# Designing a nanobody against an archaeal cofactor biosynthesis protein

The target was an archaeal dinitrogenase iron-molybdenum cofactor biosynthesis domain-containing protein.

Target sequence: MTNKVGIPVNGSNVSGPGEGTEIHIFEVENTKYKLVESYENPAIKATSTRGIHMLKSVLSKNVNAIIVSEIGAPGVNFLKNKIKIYYANNMNENEAMEFYINSKLEEITVATHESPHHDGNTHKL

Starting nanobody (numbered sequentially, like the target): QVQLVESGGGLVQAGGSLRLSCAASGRTSGIAAMGWFRQAPGKEREFVAVVSRAGLIIDYAHSVKGRFTISRDNAKNTVYLQMNSLKPEDTAVYYCAVALYYVSRDYFDYWGQGTQVTVSS

Backbone model:
């Protein structure tokens, strides 16, 4: 099985599936990684279900995992039992790959986005 | 399109220390690795050290391990090489290098012009 990771990016920053302008595919060998493909995120041109279009595209690249800055319930359910989902908060994609290789990224297994208390900031992560 | 500017080279007595700096400019957001190489007269360029963007992947040549420390400041897009316990064998031109979307000991996309380090006995 090829060890590949898909990342939606805005510039060089990890994004959510529907929000990235490009998708970057990295290949991992032991403790090293390399960008092997970069393509326009199909979600950009979608009128609905933007994140699902991205997820379908990345699955076609035979990735073992994706790294995202956020993902909603539909995306988690779509990927359930297919590939692993990792969370990267406010990271450059190269940083995210380092954390992935060192097993330091949190795996997303629950389809909830935790919001701050109503009295706090309302920014989603 | 990354430009690299090295500084900090010079003459130092054996047992002394120097700190090299290399500032990257241009399209720096794709830089995955920053590293140092050196070349003594009549010898091939050799690997010295490499550090990844988050600092989770660091490697050194055996000959400098324990004496040299690589670090980077991503806000300044700058890599440093702290060289302690210098030996005459460390005399070389030191080159800064960066790699885009790749971390290894042996492949880099952009190189600096080099800075001379001379260690007197």
């Amino acid at each position: 099985m090829t060890n590949k990771v898909g990342i939606p990016v805005n510039g060089s920053n990890v994004s959510g599936p529907g929000e990235g302008t490009e998708i970057h595919i990295f290949e991992v060998e032991n403790t090293k990684y390399k960008l092997v493909e970069s393509y326009e995120n199909p979600a950009i041109k979608a009128t609905s279900t933007r994140g699902i279009h991205m997820l379908k595209s990345v699955l076609s690249k035979n990735v073992n995992a994706i790294i995202v800055s956020e993902i909603g319930a539909p995306g988690v359910n779509f990927l359930k039992n297919k590939i692993k989902i990792y969370y990267a908060n406010n990271m450059n994609e190269n940083e995210a790959m380092e954390f992935y290789i060192n097993s330091k990224l949190e795996e997303i297994t629950v389809a909830t986005h935790e919001s701050p208390h109503h009295d706090g900031n309302t920014h989603k992560l | 399109q990354v430009q690299l500017v090295e500084s900090g080279g010079g003459l130092v007595q054996a047992g002394g220390s120097l700190r090299l700096s290399c500032a990257a400019s241009g399209r720096t957001s794709g830089i995955a690795a920053m590293g140092w190489f050196r070349q003594a007269p009549g010898k091939e360029r050799e690997f010295v050290a490499v550090v990844s963007r988050a600092g989770l992947i660091i490697d050194y040549a055996h000959s400098v391990k324990g004496r040299f420390t690589i670090s980077r400041d991503n806000a300044k897009n700058t890599v440093y090489l702290q060289m302690n316990s210098l030996k005459p064998e460390d005399t070389a031109v030191y080159y800064c290098a960066v790699a885009l979307y790749y971390v290894s000991r042996d492949y880099f996309d952009y190189w600096g012009q080099g800075t001379q380090v001379t260690v007197s006995s």

All structures and effects on binding described here are a computational model's estimates, and none was measured.

## The serines of CDR2 and CDR1

The first candidate carried S52I in the nanobody's CDR2. The original serine hydrogen-bonded to the target's helical residue E98 and packed against it. The mutation was predicted to destabilize the complex severely, and no reliable binding pose emerged. Isoleucine has no hydroxyl to offer a carboxylate, and its branched side chain probably crowded the site.

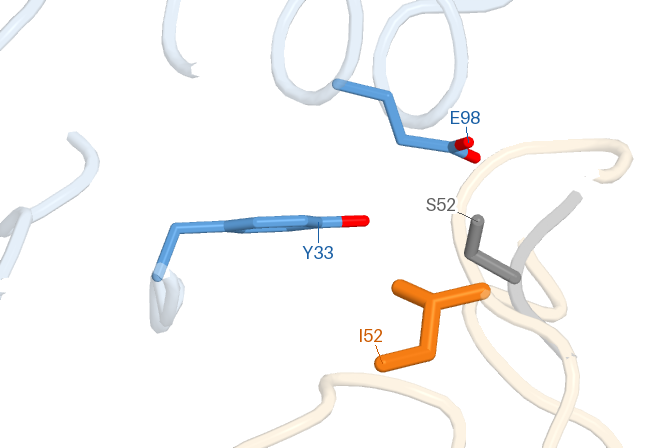
Close-up of S52I overlaid on the earlier design's pose near target Y33 and E98, with the old side chain in gray, the new one in orange and target residues in blue. Only one of the repeated predictions is pictured each time, with dashes for its possible hydrogen bonds; a bond that most other predictions lack is treated as absent in the text.

In CDR1, S29V replaced a serine that hydrogen-bonded to target S12 and, through its backbone, to target N92. Predicted binding was far weaker, and the model could not place the nanobody with confidence. Valine may have been poorly suited to these polar loop residues, or may have bent CDR1 out of shape. The starting design remained the current lead.

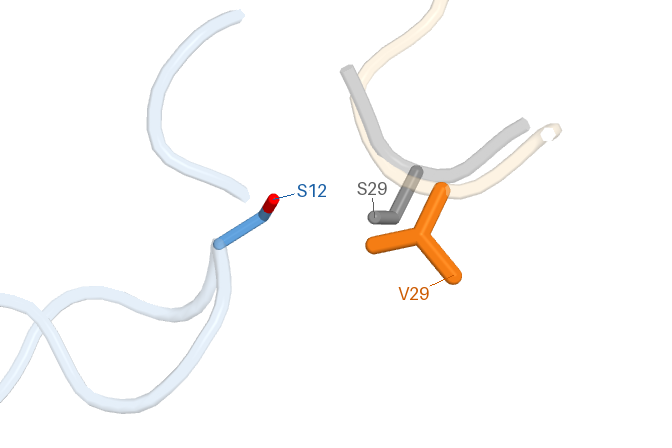
The S29V mutation beside target S12.

## The CDR3 strand contact and the CDR2 helix contact

Y102H changed a CDR3 tyrosine that lay against K34, on a target strand. This mutation was expected to help, and the candidate became the current lead. Histidine kept the contact with K34, while the nanobody's S29 lost its hydrogen bond to target S12. The contacts did not explain the gain, although a smaller ring may have fitted more easily beside the lysine.

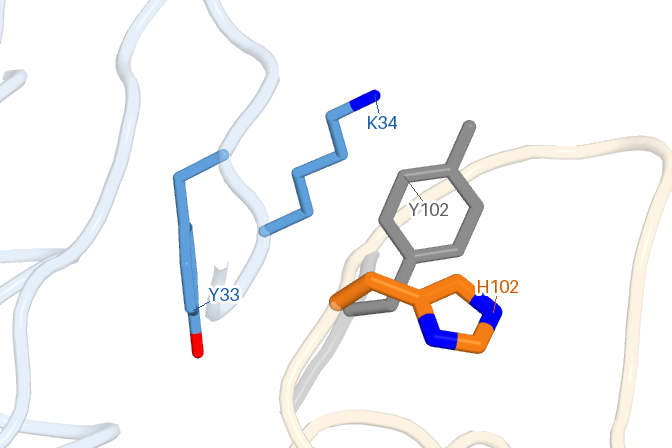
Y102H with target residues Y33 and K34.

The next candidate introduced L56Y in CDR2, where leucine made a backbone hydrogen bond to target E98 and packed on E98, F99 and K104. Predicted binding came out weaker, so leucine stayed. Tyrosine preserved the contacts with E98 and F99 but touched target N102 in place of K104, and the S29 bond to target S12 returned. The ring may have sat less comfortably on this patch, though the contacts gave no clear cause.

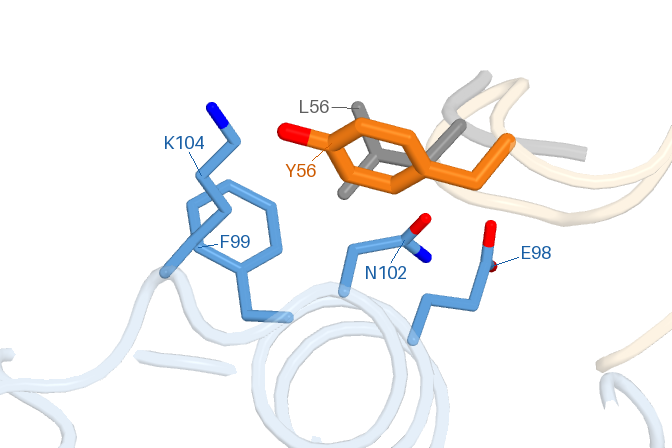
L56Y among target residues E98, F99, N102 and K104.

Nearby, A54Q lengthened a CDR2 residue whose contact in the current lead was a backbone hydrogen bond to target E98. The change was expected to hurt and was not kept. Glutamine retained that bond, added one to target E95 and packed against E95, E98 and F99; the S29 bond to S12 also reappeared. A richer set of contacts did not mean a better design, perhaps because fixing a long, flexible side chain and stripping its water cost more than the contacts repaid.

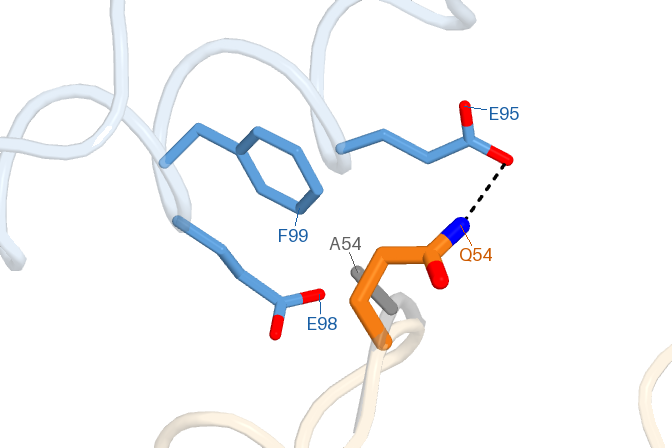
A54Q alongside target E95, E98 and F99.

H102W placed tryptophan at the CDR3 position where histidine rested on target K34. The complex was predicted to be greatly destabilized, and histidine was retained. Tryptophan still touched K34, and the nanobody's S29 gained a backbone hydrogen bond to target S12, but the neighboring V103 lost its backbone-to-backbone bond with target Y33. The bulky ring probably pushed CDR3 away from the strand. That reading fitted all the residues tried here, with histidine ahead of the larger tyrosine and tryptophan.

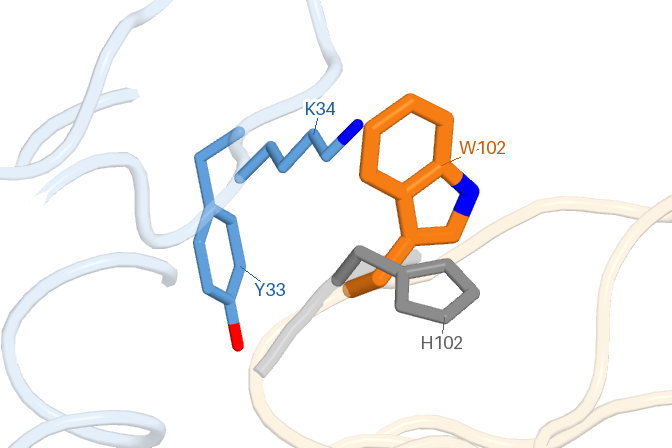
H102W next to target Y33 and K34.

S52I was then tested in the background containing H102, where the serine still hydrogen-bonded to and packed against target E98. Predicted binding was again much weaker, with no dependable pose, and the mutation was dropped. The change in CDR3 had apparently done nothing to relax the demands on this CDR2 position.

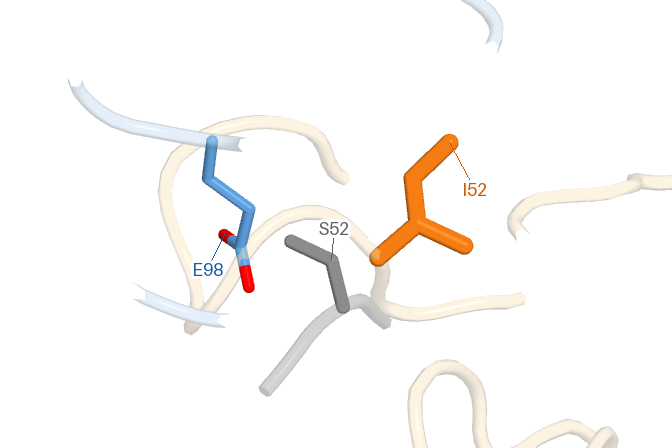
S52I overlaid on the earlier design's pose, with target E98.

## Along the helix from E93 to E98

A32I enlarged a CDR1 alanine that packed against target N94. It was expected to hurt badly and was set aside. The model found no convincing arrangement of the complex, which suggested that the space beside N94 could hold a methyl group but not a large branched side chain.

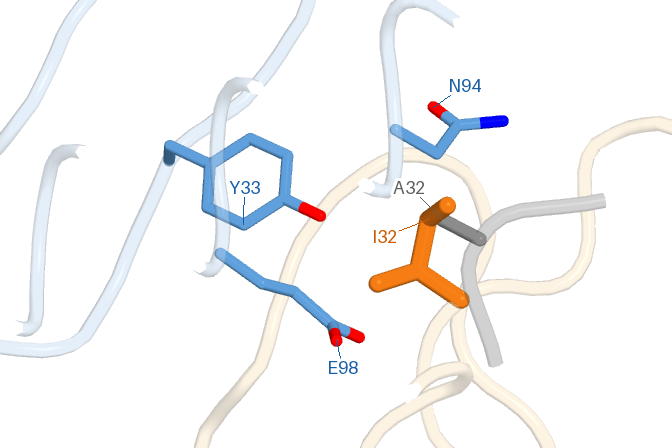
A32I amid target Y33, N94 and E98.

In CDR3, Y101L replaced a tyrosine that packed on target L35 and E93 and formed a backbone-to-backbone hydrogen bond with L35. This candidate had far weaker predicted binding and was discarded. Its pose was too uncertain to yield contacts. Leucine is hydrophobic, but it probably could not reproduce the fit of a flat ring between the target's strand and helix.

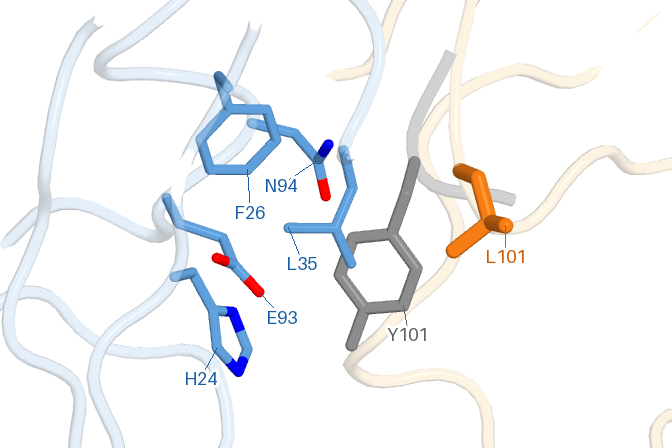
Y101L with target H24, F26, L35, E93 and N94.

S52D put an acidic side chain in place of the CDR2 serine bonded to target E98. The mutation was predicted to destabilize the complex strongly, leaving no trustworthy pose, and was not adopted. Aspartate is fairly small and polar, but it normally cannot donate a hydrogen bond, and its negative charge would be expected to repel the glutamate.

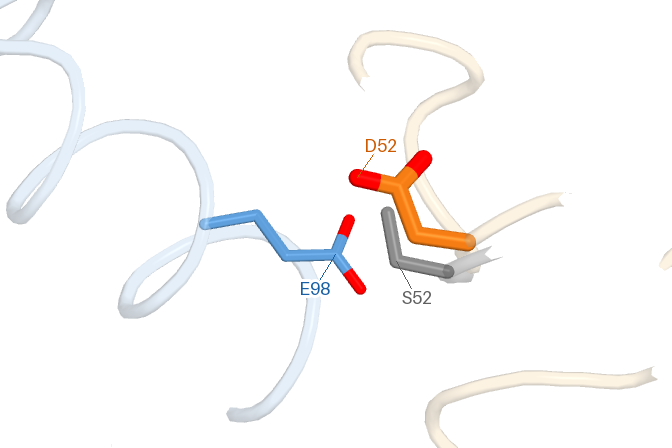
S52D facing target E98.

S52R offered the opposite charge at the same serine, the hydrogen-bond partner of target E98. Predicted binding fell just as decisively, and the model again settled on no pose. Arginine could in principle form a salt bridge, but it was probably too long for a partner so close. Taken together, isoleucine, aspartate and arginine suggested that this position needed a very small hydrogen-bond donor, so serine stayed.

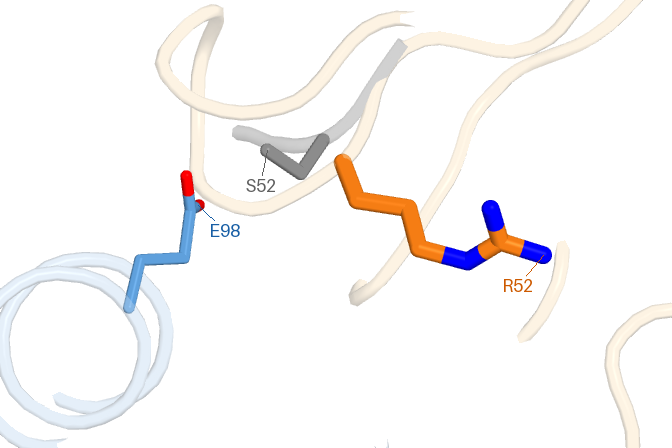
S52R overlaid on the earlier design's pose beside target E98.

G30S added a side chain to a CDR1 glycine whose backbone hydrogen-bonded to target N94. The mutation was predicted to stabilize the complex, and it joined H102 in the current lead. Serine kept the bond to N94, and the adjacent S29 regained its bond to target S12. That bond had also appeared in poorer candidates, so it was unlikely to be the whole explanation. Serine is less flexible than glycine and may have steadied the loop in its bound shape.

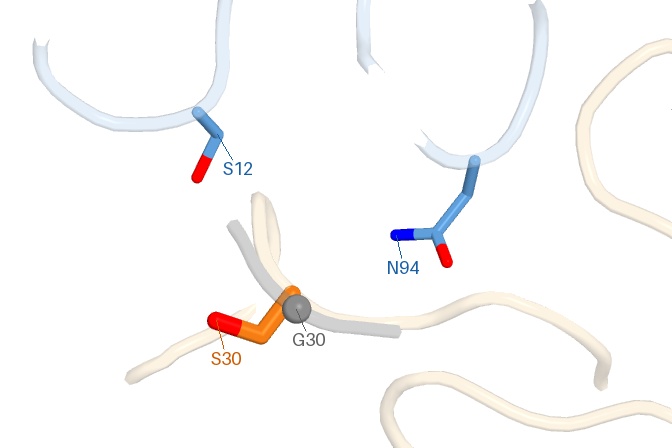
G30S near target S12 and N94.

## The strand edge and the neighboring helix

V103N altered a CDR3 valine that packed on target Y33 and paired with it backbone to backbone. Predicted binding was stronger, and this candidate became the current lead. Asparagine kept both interactions, added packing on target K32 and hydrogen-bonded to the backbone of target T31 and Y33. Elsewhere, the nanobody's R53 lost a salt bridge with target E95, and its Y101 lost contact with target H24. The compact amide probably outweighed these losses by satisfying exposed backbone groups that valine's side chain could not bond to.

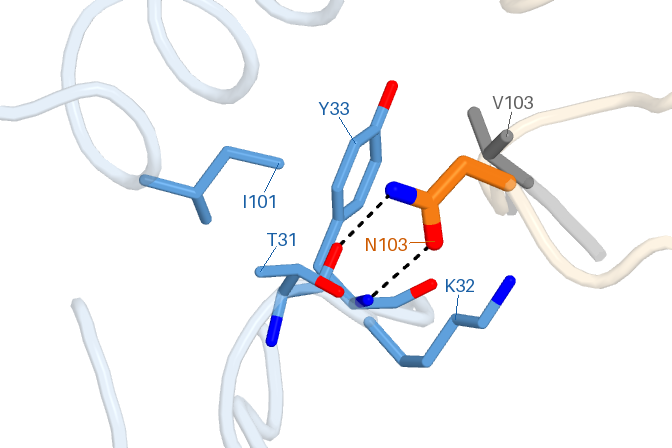
V103N with target T31, K32, Y33 and I101.

L56Y was revisited with S30 and N103 in place. The CDR2 leucine still packed on target E98, F99 and K104, with its backbone bonded to E98. This time predicted binding was essentially unchanged, and leucine was kept. Tyrosine held all those contacts and added target N102. The nanobody's Y101 regained contact with target H24, while its S52 stopped packing on E98. Keeping K104 may explain why tyrosine was tolerated here, but the larger residue brought no advantage in either background.

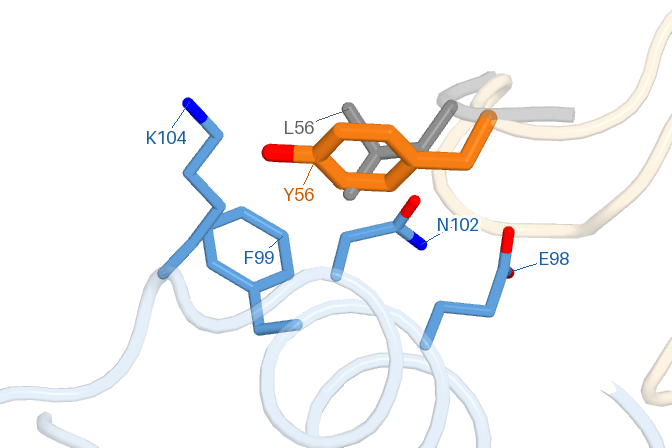
L56Y against target E98, F99, N102 and K104.

A32V made a modest enlargement of the CDR1 alanine lying against target N94. It was expected to hurt and was not carried forward. Valine touched target Y33 as well as N94, and contacts shifted in the other loops. The nanobody's L56 reached target N102, and its Y101 hydrogen-bonded to E93 and packed on N94, but S52 and A54 lost their packing on target E98 and E95, respectively. The extra bulk probably nudged the nanobody out of its preferred position, a milder version of the crowding inferred for isoleucine.

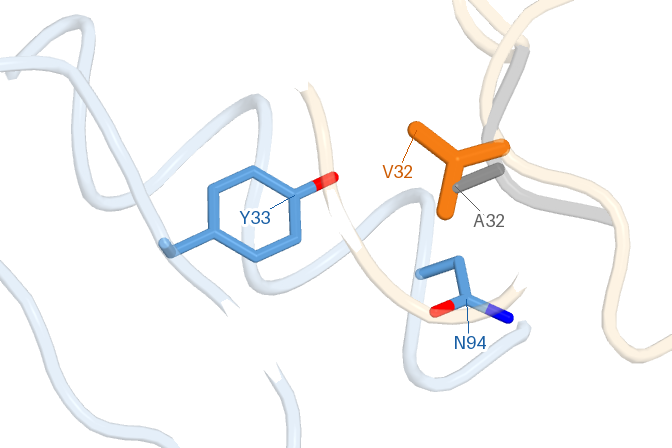
A32V beside target Y33 and N94.

Y101S removed the CDR3 ring that, in the current lead, packed on target F26, L35 and E93 while its backbone bonded to L35. Predicted binding weakened, so tyrosine remained. Serine kept the backbone bond and the packing on L35 but no longer reached F26 or E93. Both replacements at this position thus pointed to the value of the ring. Serine's smaller penalty suggested that leucine had also introduced an awkward shape.

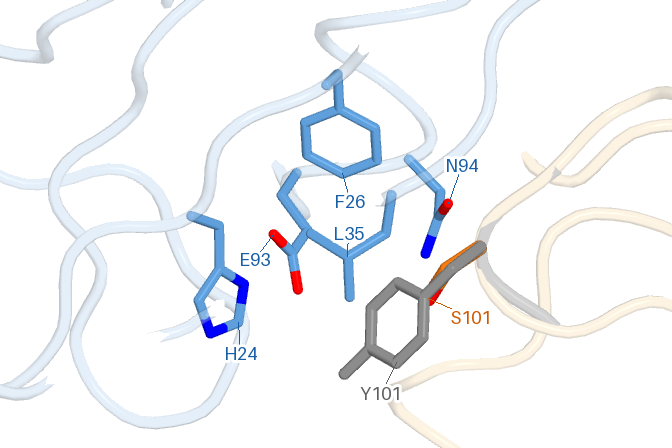
Y101S with target H24, F26, L35, E93 and N94.

N103W replaced the CDR3 asparagine that hydrogen-bonded to the backbone of target T31 and Y33 and packed on K32 and Y33. The mutation was predicted to destabilize the complex severely and was rejected. No credible pose was obtained. Tryptophan probably could neither mimic the amide's bonds nor fit where the smaller valine and asparagine had.

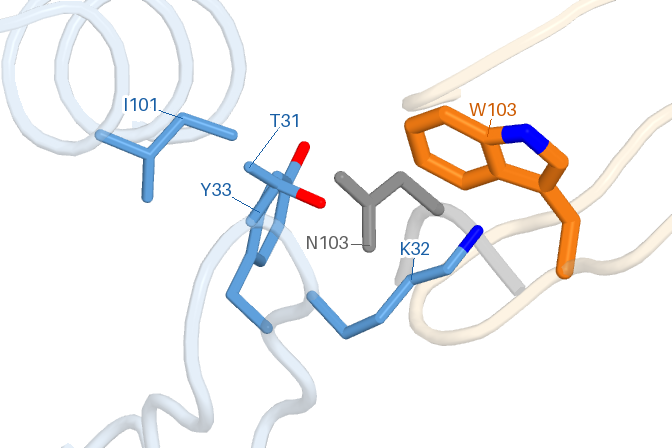
N103W overlaid on the earlier design's pose near target T31, K32, Y33 and I101.

## The resulting nanobody

The best design combined G30S, Y102H and V103N. Its predicted binding was far stronger than that of the starting nanobody, and its interface was modelled with confidence.

Final sequence: QVQLVESGGGLVQAGGSLRLSCAASGRTSSIAAMGWFRQAPGKEREFVAVVSRAGLIIDYAHSVKGRFTISRDNAKNTVYLQMNSLKPEDTAVYYCAVALYHNSRDYFDYWGQGTQVTVSS

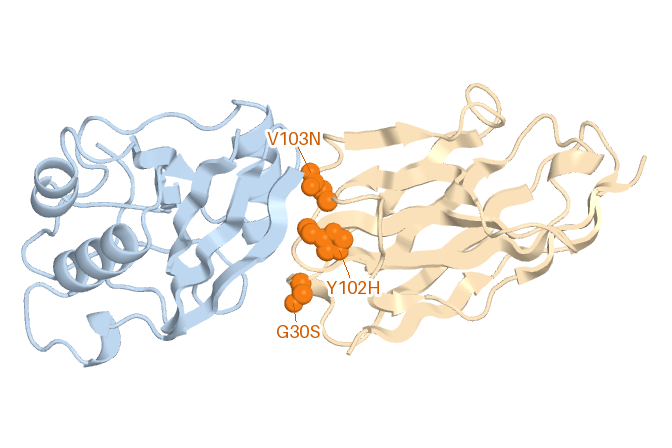
The whole final complex, with the target in pale blue, the nanobody in pale orange and the side chains that differ from the start as orange spheres.

## What the predictions favor for this target

At the target's helix, the predictions favor small side chains and a close backbone approach. The nanobody's S52 supplies a hydroxyl to target E98, which also bonds to the backbone of nanobody residues 53, 54 and 56. Alanine is preferred at 54, and leucine is sufficient at 56. In CDR1, alanine at 32 and serine at 30 suit target N94, while serine at 29 suits the polar residues S12 and N92.

Along the target's strand, the predictions favor keeping CDR3 paired with the backbone of Y33 and L35. The preferred side chains are tyrosine at 101 to cover target F26, L35 and E93, histidine at 102 against K34, and asparagine at 103 to bond with the backbone of T31 and Y33.

The changes to avoid are added bulk at nanobody positions 32, 52 and 54, a charge at 52, valine at 29, loss of the ring at 101, and tryptophan at 102 or 103. In these models, compact residues that preserved the close fit served better than larger ones that made more contacts.